# Substitutions in a nanobody against CutA1

The surface covered by this nanobody combined two helices, a pair of strands and loops carrying acidic side chains. It belonged to a CutA1 divalent ion tolerance family protein from Pseudomonadota. All structures and outcomes here were computed by a predictive model, not measured, and real binding may differ.

Target sequence: MIGDLPGDGSDIRLVYCPFADEEEARTIARTVVREQLAACANIMAPALAICHWQGELTETAEVPVLFKTALPQSKALVARIVHLHSYDEPAVLVLPVDYCPPSFRAWVMGQTLAID

Starting nanobody: EVQLVESGGGVVQPGRSLRLSCAASGFTGIIKIVHWVRQAPGKGLEWIGNIGTFGRTYYNPSLKSLVTISRDDSTNTLYLQMNSLRAEDTAIYYCAREYHTFSGSYFDYWGKGTLVTVSS

A model of the two together, with the target as the first chain:
Amino acid sequence: MIGDLPGDGSDIRLVYCPFADEEEARTIARTVVREQLAACANIMAPALAICHWQGELTETAEVPVLFKTALPQSKALVARIVHLHSYDEPAVLVLPVDYCPPSFRAWVMGQTLAID
Amino acid sequence: EVQLVESGGGVVQPGRSLRLSCAASGFTGIIKIVHWVRQAPGKGLEWIGNIGTFGRTYYNPSLKSLVTISRDDSTNTLYLQMNSLRAEDTAIYYCAREYHTFSGSYFDYWGKGTLVTVSS
């Protein structure tokens, strides 16, 4: 049962970002977890991105990653992902978390204490 | 001003090696993806390969055994090493930067090219 939610201030954030391929996703995920900018990263199955580009619909295969991090680290994590990403303008989204079990929250906070 | 300048072209004998350089200037950050492309006389553009962040490379399969692309971020320079040159490698060689957004990509900067002539 979900108890009282923290107001807008859950300390946990999800960061969603697709990458050009699995090798890039793995390299960047390992980097940001090693640097303690994210507690973990879920590298997902490939997805098709359907977008307008130059007047046409295009379909591009990408590898989405969902990063789990603490709110204080979220801006640094985003900046690091943008820096490392092969795209000049990648799609990077920060998503709020309404609730998570206290043990998971504590684990995420413990894994993201240092900025190196 | 932002620009890419190729150098290292010239006349070489068949079977020799040659290294081309692509000097980047005016960019405020790291250059993420640069391609090498060539155009032989009377022909269209032929993609050679590219290099991205972390030095990861992709090559045209038909040229993979003959070329190596590398980068030196301390001098902001990209390189194309070509080995066992043949007469059909005579071409103008270009480097070009790919700008890649969340929805698509385009080449935003091209060098003017450097001529390589392979002849006896």
């Amino acid at each position: 049962m979900i108890g009282d939610l923290p107001g807008d201030g859950s300390d946990i954030r999800l960061v969603y970002c697709p990458f050009a391929d699995e090798e890039e996703a793995r390299t960047i995920a390992r980097t940001v977890v090693r640097e303690q900018l994210a507690a973990c990263a879920n590298i997902m199955a490939p997805a098709l991105a359907i977008c307008h580009w130059q007047g046409e619909l295009t379909e591009t295969a990408e590898v989405p990653v969902l990063f789990k991090t603490a709110l204080p680290q979220s801006k640094a994590l985003v900046a690091r992902i943008v820096h490392l990403h092969s795209y000049d303008e990648p799609a990077v989204l920060v998503l709020p978390v309404d609730y998570c079990p206290p043990s998971f929250r504590a684990w995420v906070m413990g894994q993201t204490l240092a900025i190196d | 001003e932002v620009q890419l300048v190729e150098s290292g072209g010239g006349v070489v004998q068949p079977g020799r090696s040659l290294r081309l350089s692509c000097a980047a200037s005016g960019f405020t950050g790291i250059i993420k993806i640069v391609h090498w492309v060539r155009q032989a006389p009377g022909k269209g553009l032929e993609w050679i390969g590219n290099i991205g962040t972390f030095g990861r490379t992709y090559y045209n399969p038909s040229l993979k055994s003959l070329v190596t692309i590398s980068r030196d971020d301390s001098t902001n320079t990209l390189y194309l090493q070509m080995n066992s040159l043949r007469a059909e490698d005579t071409a103008i060689y270009y480097c070009a930067r790919e700008y890649h957004t969340f929805s698509g990509s385009y080449f935003d900067y091209w060098g003017k090219g450097t001529l390589v002539t392979v002849s006896s």

Numbering is sequential along each chain and follows no antibody scheme. In the binder's first recognition loop, CDR1, Lys32 hydrogen-bonded to the backbone of target Val82, His85 and Tyr87. In CDR2, Phe54 rested on target Thr27, Ile28 and Leu84, while binder Arg56 formed salt bridges with target Asp21 and Glu23. CDR3 ran along the target loop from Tyr87 to Ala91 and reached target Trp53.

Each design was built on, and compared with, the best so far, called the reference.

## Design 1: tyrosine 99 to valine

Scoring tyrosine 99 to valine suggested far poorer binding. In CDR3, Tyr99 had lain against target Asp88 and Glu89, hydrogen-bonding to the latter. Valine lacks that reach and the hydroxyl, a plausible cause, although the variant could not be placed reliably on the target.

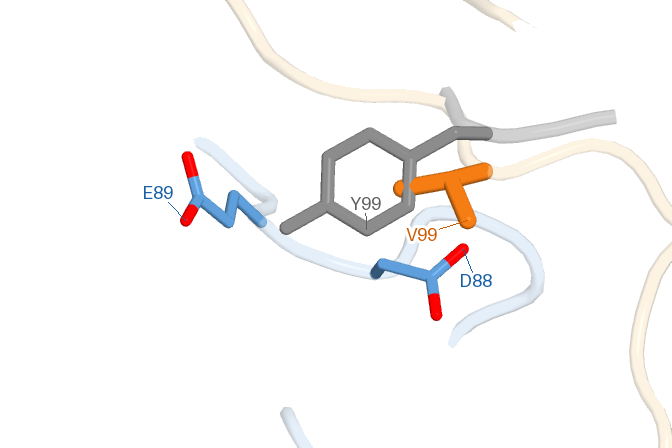
Tyrosine 99 to valine, with the old side chain gray, the new one orange and target Asp88 and Glu89 blue. Throughout, dashed lines are the polar contacts of just the one model drawn; the text follows the consensus of the predictions, so the two can differ.

## Design 2: tyrosine 99 to arginine, glycine 104 to tyrosine

Compared with the reference, tyrosine 99 to arginine with glycine 104 to tyrosine produced much looser predicted binding. Gly104, also in CDR3, had only grazed target Trp53. No dependable complex emerged, and either substitution could have been responsible.

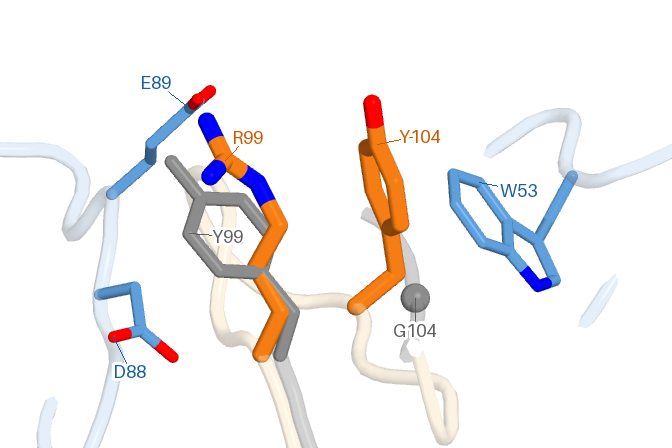
Tyrosine 99 to arginine and glycine 104 to tyrosine, overlaid on the reference pose near target Trp53, Asp88 and Glu89.

## Design 3: tyrosine 99 to arginine

Following tyrosine 99 to arginine alone, the nanobody was expected to bind far less tightly. Its placement was again uncertain, so this substitution sufficed without any change at position 104. Arginine seems a natural partner for two acidic residues, but opposite charge apparently could not replace the tyrosine's fit.

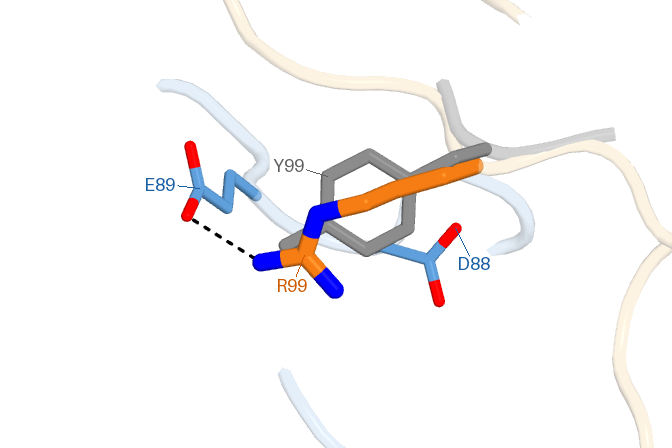
Tyrosine 99 to arginine beside target Asp88 and Glu89.

## Design 4: tyrosine 99 to glutamate

With tyrosine 99 to glutamate, the modelled interaction suffered greatly. There was no trustworthy pose to inspect, but repulsion from target Asp88 and Glu89 may have compounded the loss of the ring. The starting nanobody remained the reference.

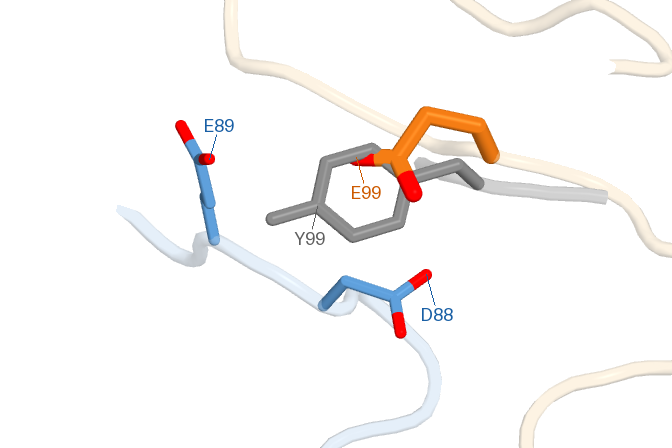
Tyrosine 99 to glutamate, overlaid on the reference pose near target Asp88 and Glu89.

## Design 5: threonine 53 to tyrosine, histidine 100 to asparagine

Modelling threonine 53 to tyrosine with histidine 100 to asparagine suggested essentially unchanged binding. In CDR2, Thr53 had skimmed target Leu84, His85 and Ser86, whereas tyrosine packed against target His83 and hydrogen-bonded to it. In CDR3, Asn100 preserved the packing on target Tyr87 and backbone bonds to Asp88 and Glu89, which need no particular side chain. Neither substitution was kept.

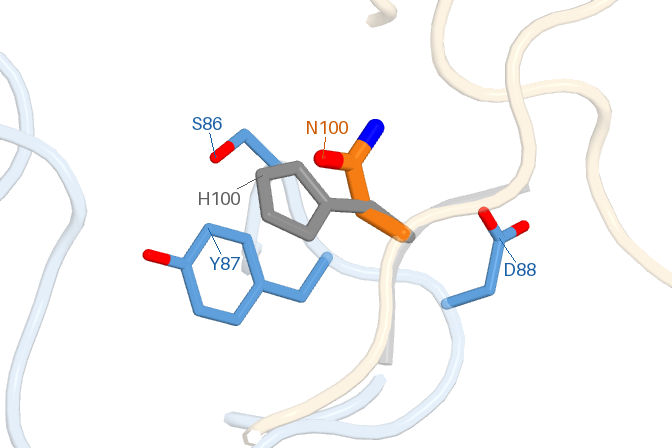
Histidine 100 to asparagine beside target Ser86, Tyr87 and Asp88.

## Design 6: histidine 100 to arginine

Histidine 100 to arginine produced tighter predicted binding than the reference. Arginine made the same contacts as histidine, but binder Arg97 gained a salt bridge to target Asp88, and binder Phe102 reached target Pro90. The benefit may have come from these neighbours, or from added positive charge beside an acidic loop. This design became the reference.

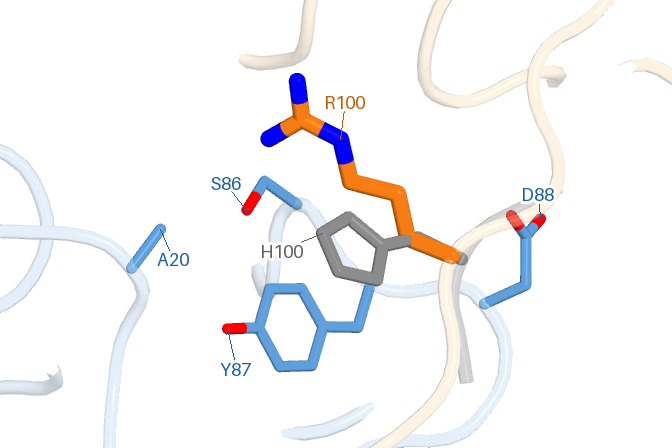
Histidine 100 to arginine with target Ala20, Ser86, Tyr87 and Asp88.

## Design 7: phenylalanine 102 to histidine, serine 103 to alanine

After phenylalanine 102 to histidine and serine 103 to alanine, the nanobody was predicted to bind more tightly. In CDR3, His102 retained the backbone bond to target Glu89 and contact with Ala91, but stopped packing against Glu89 and Pro90. Binder Ala103 stayed against target Cys51 and added a backbone hydrogen bond to Thr58, while binder Thr101 met target Trp53. Both substitutions were carried forward, their separate contributions unknown.

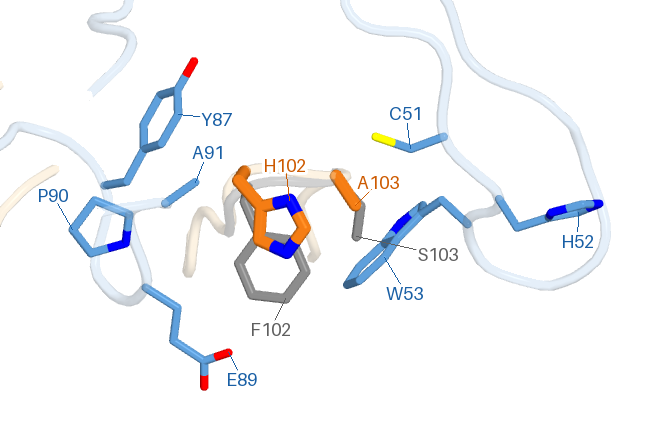
Phenylalanine 102 to histidine and serine 103 to alanine near target Cys51, Trp53, Glu89 and Ala91.

## Design 8: histidine 102 to isoleucine

The computed interaction suffered with histidine 102 to isoleucine, which was dropped. Isoleucine nestled against target Cys51, Tyr87 and Ala91 but lost the backbone bond to Glu89. Hydrogen bonds from binder Tyr58 to target Asp21 and binder Ser105 to target Trp53 also disappeared. A side chain that branches close to the backbone may have distorted the loop.

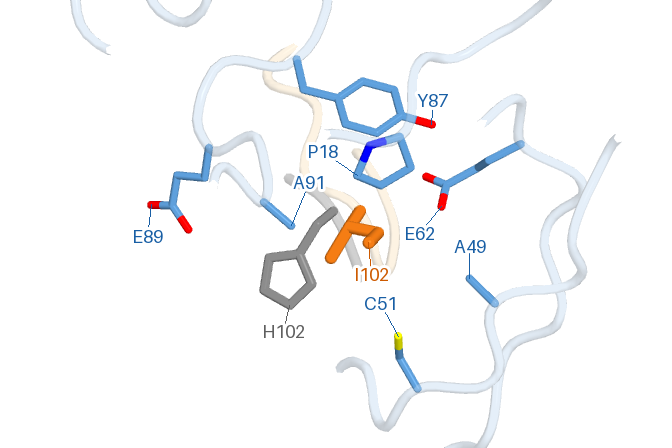
Histidine 102 to isoleucine among target Cys51, Tyr87, Glu89 and Ala91.

## Design 9: serine 105 to isoleucine

Scoring serine 105 to isoleucine suggested much poorer binding, so the reference stood. This CDR3 position kept its backbone bond to target Trp53, which binder Ala103 now contacted too. However, binder Arg97 lost its salt bridge to target Asp88, and binder Tyr58 its bond to target Asp21. The local contacts did not explain so large a decline.

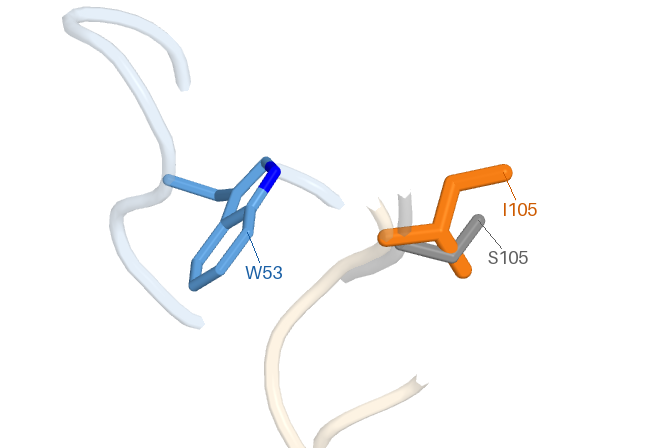
Serine 105 to isoleucine beside target Trp53.

## Design 10: phenylalanine 54 to arginine, glycine 104 to arginine

Phenylalanine 54 to arginine with glycine 104 to arginine produced far looser modelled binding. Binder Arg54 still touched target Thr27 and Leu84 but traded Ile28 for Glu24, and binder Arg56 lost its salt bridge to target Asp21. Binder Arg104 leaned on target Trp53. Charge probably suited the hydrophobic patch under position 54 poorly, although neither substitution was tested alone. Both were discarded.

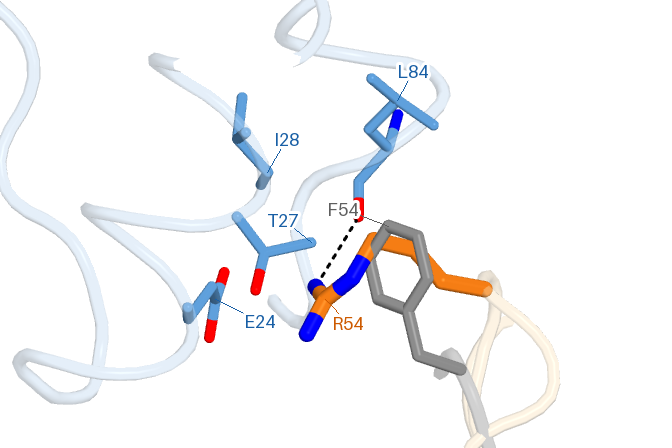
Phenylalanine 54 to arginine with target Glu24, Thr27, Ile28 and Leu84.

## Design 11: isoleucine 33 to threonine

Following isoleucine 33 to threonine, the nanobody was expected to bind more tightly, and it became the reference. Both residues at this CDR1 position merely brushed target Ser86. Binder Ala103 gained packing against target Trp53, while binder Tyr58 and Ser105 lost their hydrogen bonds to the target. These shifts offered no clear explanation.

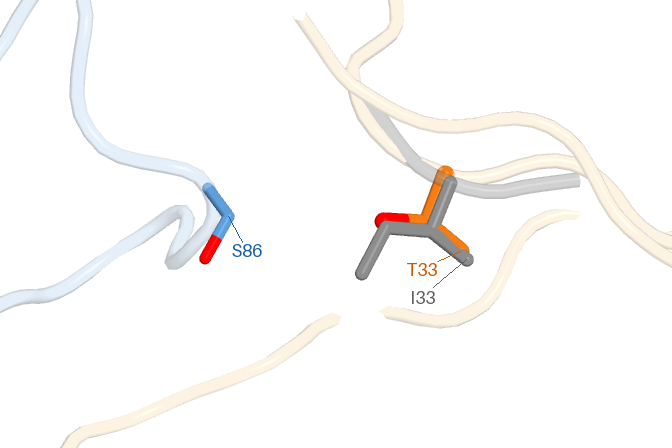
Isoleucine 33 to threonine near target Ser86.

## Design 12: glutamate 98 to leucine, tyrosine 106 to isoleucine

The predicted interaction was largely unaffected by glutamate 98 to leucine with tyrosine 106 to isoleucine. In CDR3, position 98 stayed at the fringe of target Asp88, and isoleucine took over the tyrosine's packing on target Trp53. Binder Ser105 recovered its backbone bond to that tryptophan. Neither substitution was retained.

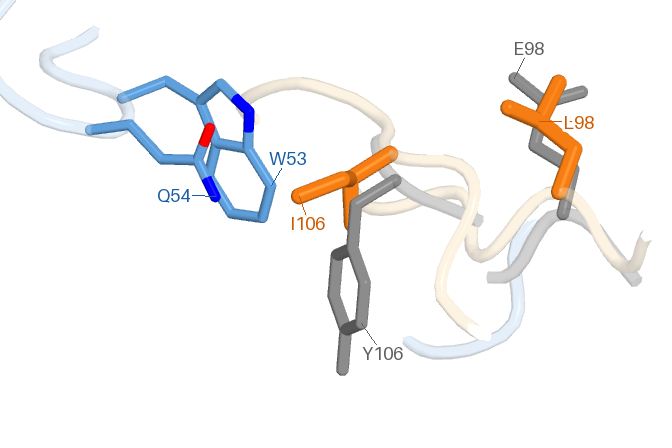
Glutamate 98 to leucine and tyrosine 106 to isoleucine, with target Trp53 and Gln54.

## Design 13: tyrosine 99 to alanine, glycine 104 to asparagine

Modelling tyrosine 99 to alanine with glycine 104 to asparagine suggested far poorer binding. No credible arrangement with the target emerged, and the pair was rejected. Losing the tyrosine's contacts with target Asp88 and Glu89 was the likely cause given earlier designs, though binder Asn104 could have contributed.

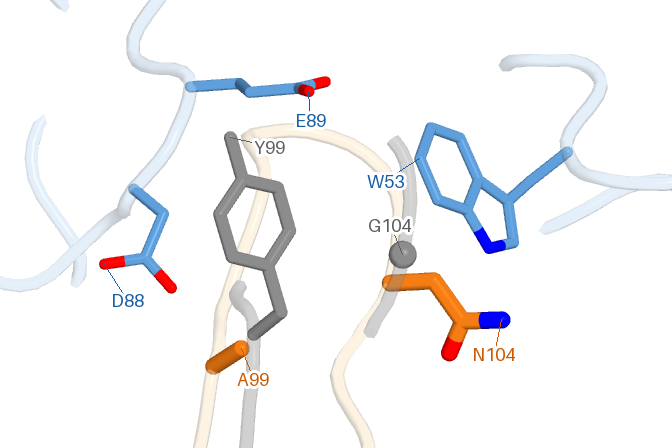
Tyrosine 99 to alanine and glycine 104 to asparagine, with target Trp53, Asp88 and Glu89.

## Design 14: tyrosine 106 to isoleucine

Alone, tyrosine 106 to isoleucine produced predicted binding about equivalent to the reference and was not adopted. Packing against target Trp53 persisted and binder Ser105 regained its bond, so an aromatic ring seemed unnecessary here. The resemblance to design 12 implied that binder Leu98 had mattered little.

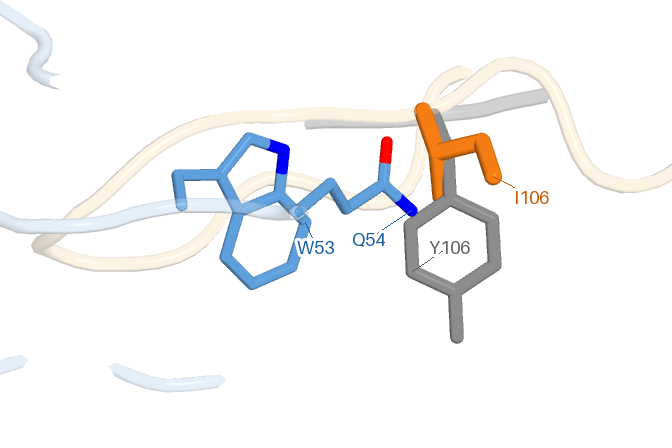
Tyrosine 106 to isoleucine beside target Trp53 and Gln54.

## Design 15: isoleucine 30 to proline, tyrosine 106 to isoleucine

After isoleucine 30 to proline and tyrosine 106 to isoleucine, the nanobody was expected to bind about as tightly as the reference. In CDR1, Ile30 had lacked a consistent partner, and proline just reached target Asp88. Binder Ile106 only skimmed target Trp53 and Gln54. Both positions appeared peripheral, and the reference stayed.

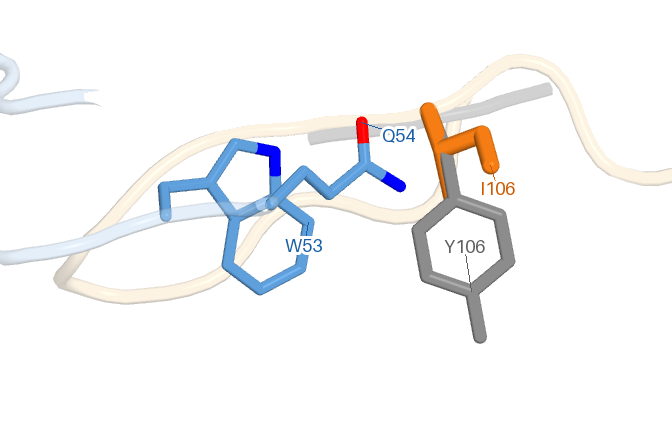
Tyrosine 106 to isoleucine near target Trp53 and Gln54.

## Design 16: tyrosine 58 to asparagine

The modelled interaction was essentially unaffected by tyrosine 58 to asparagine, which was set aside. In CDR2, Tyr58 by now only grazed target Asp21, so there was presumably little to lose. The shorter asparagine made no lasting contact, and binder Thr101 slipped off target Trp53.

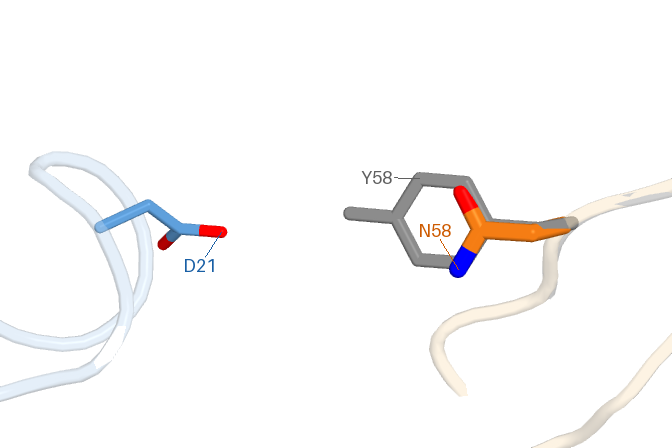
Tyrosine 58 to asparagine with target Asp21.

## Design 17: glycine 55 to aspartate

Scoring glycine 55 to aspartate suggested better binding, making this the reference. Neither residue at this CDR2 position steadily touched the target, and binder Thr101 lost its packing on target Trp53, so contacts did not account for the gain. Replacing a flexible glycine might have steadied the loop between binder Phe54 and Arg56.

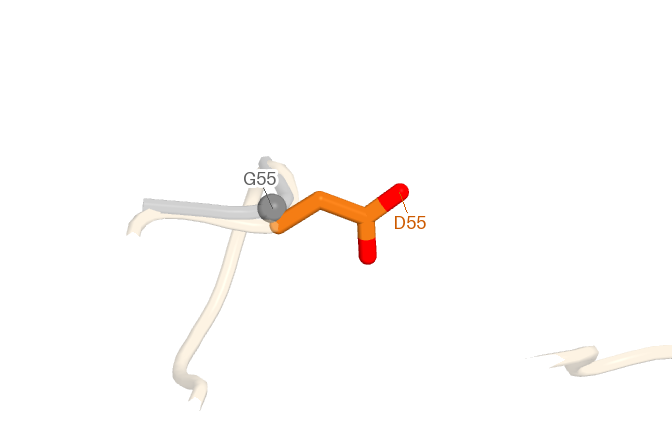
Glycine 55 to aspartate, with no target residue close enough to be drawn.

## Design 18: threonine 101 to asparagine

Against the reference, threonine 101 to asparagine produced looser predicted binding and was not kept. In CDR3, Asn101 maintained contact with target Glu89 and added Trp53, but binder His102 came away from target Tyr87. The new contact perhaps came at the expense of its neighbour's fit.

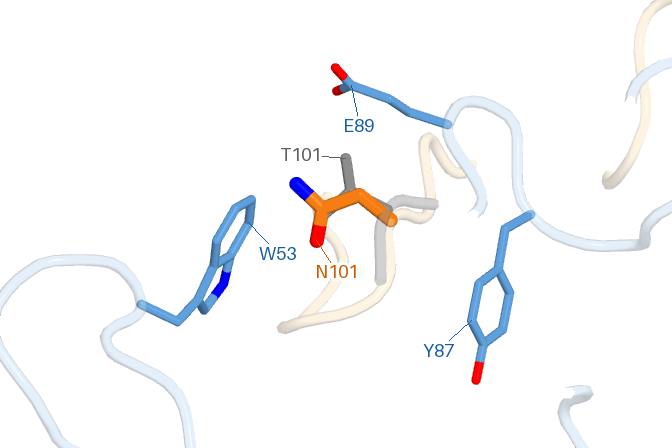
Threonine 101 to asparagine among target Trp53, Tyr87 and Glu89.

## Design 19: lysine 32 to leucine

Following lysine 32 to leucine, the nanobody was predicted to bind far less tightly. Binder Lys32 had hydrogen-bonded to the backbone of target Val82, His83, His85 and Tyr87 and lain against His85 and Asp88. Leucine kept only the Asp88 contact. Lysine's ammonium group suits the exposed carbonyls at a helix end, which leucine cannot satisfy, probably explaining the loss. The reference was unchanged.

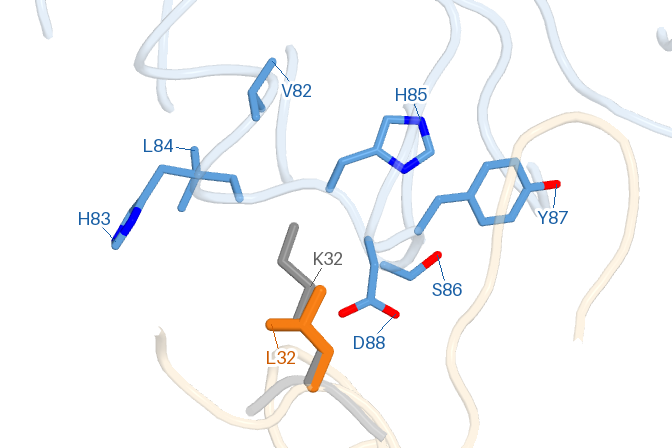
Lysine 32 to leucine beside target Val82 through Asp88.

## The resulting nanobody

Design 17 was the best overall, with a confidently modelled interface and far better predicted binding than the start. It carried isoleucine 33 to threonine, glycine 55 to aspartate, histidine 100 to arginine, phenylalanine 102 to histidine and serine 103 to alanine.

Final sequence: EVQLVESGGGVVQPGRSLRLSCAASGFTGIIKTVHWVRQAPGKGLEWIGNIGTFDRTYYNPSLKSLVTISRDDSTNTLYLQMNSLRAEDTAIYYCAREYRTHAGSYFDYWGKGTLVTVSS

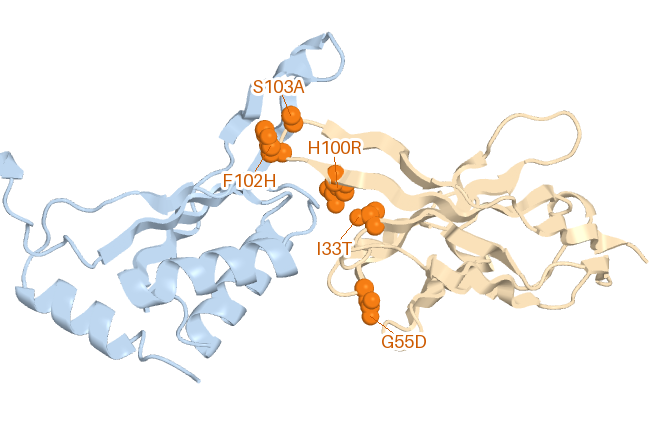
The final complex, with the target pale blue, the binder pale orange and the substituted side chains as orange spheres.

## What this target wants from a binder

The predictions favored two binder anchors: lysine at 32, bonding to the target backbone at a helix end, and tyrosine at 99, against target Asp88 and Glu89. They also favored CDR3 backbone pairing with that acidic loop, with arginine at 100 and the combination of histidine at 102 and alanine at 103. Binder Phe54 covered a hydrophobic patch, while Arg56 and Arg97 supplied salt bridges. Threonine at 33 and aspartate at 55 helped despite little or no direct contact, and binder positions 30, 58, 98 and 106 tolerated the substitutions tried.

The predictions argued against replacing binder Lys32 or Tyr99, and against isoleucine at 102 or 105, asparagine at 101, and arginines together at 54 and 104. Extra packing alone was no dependable route to tighter predicted binding.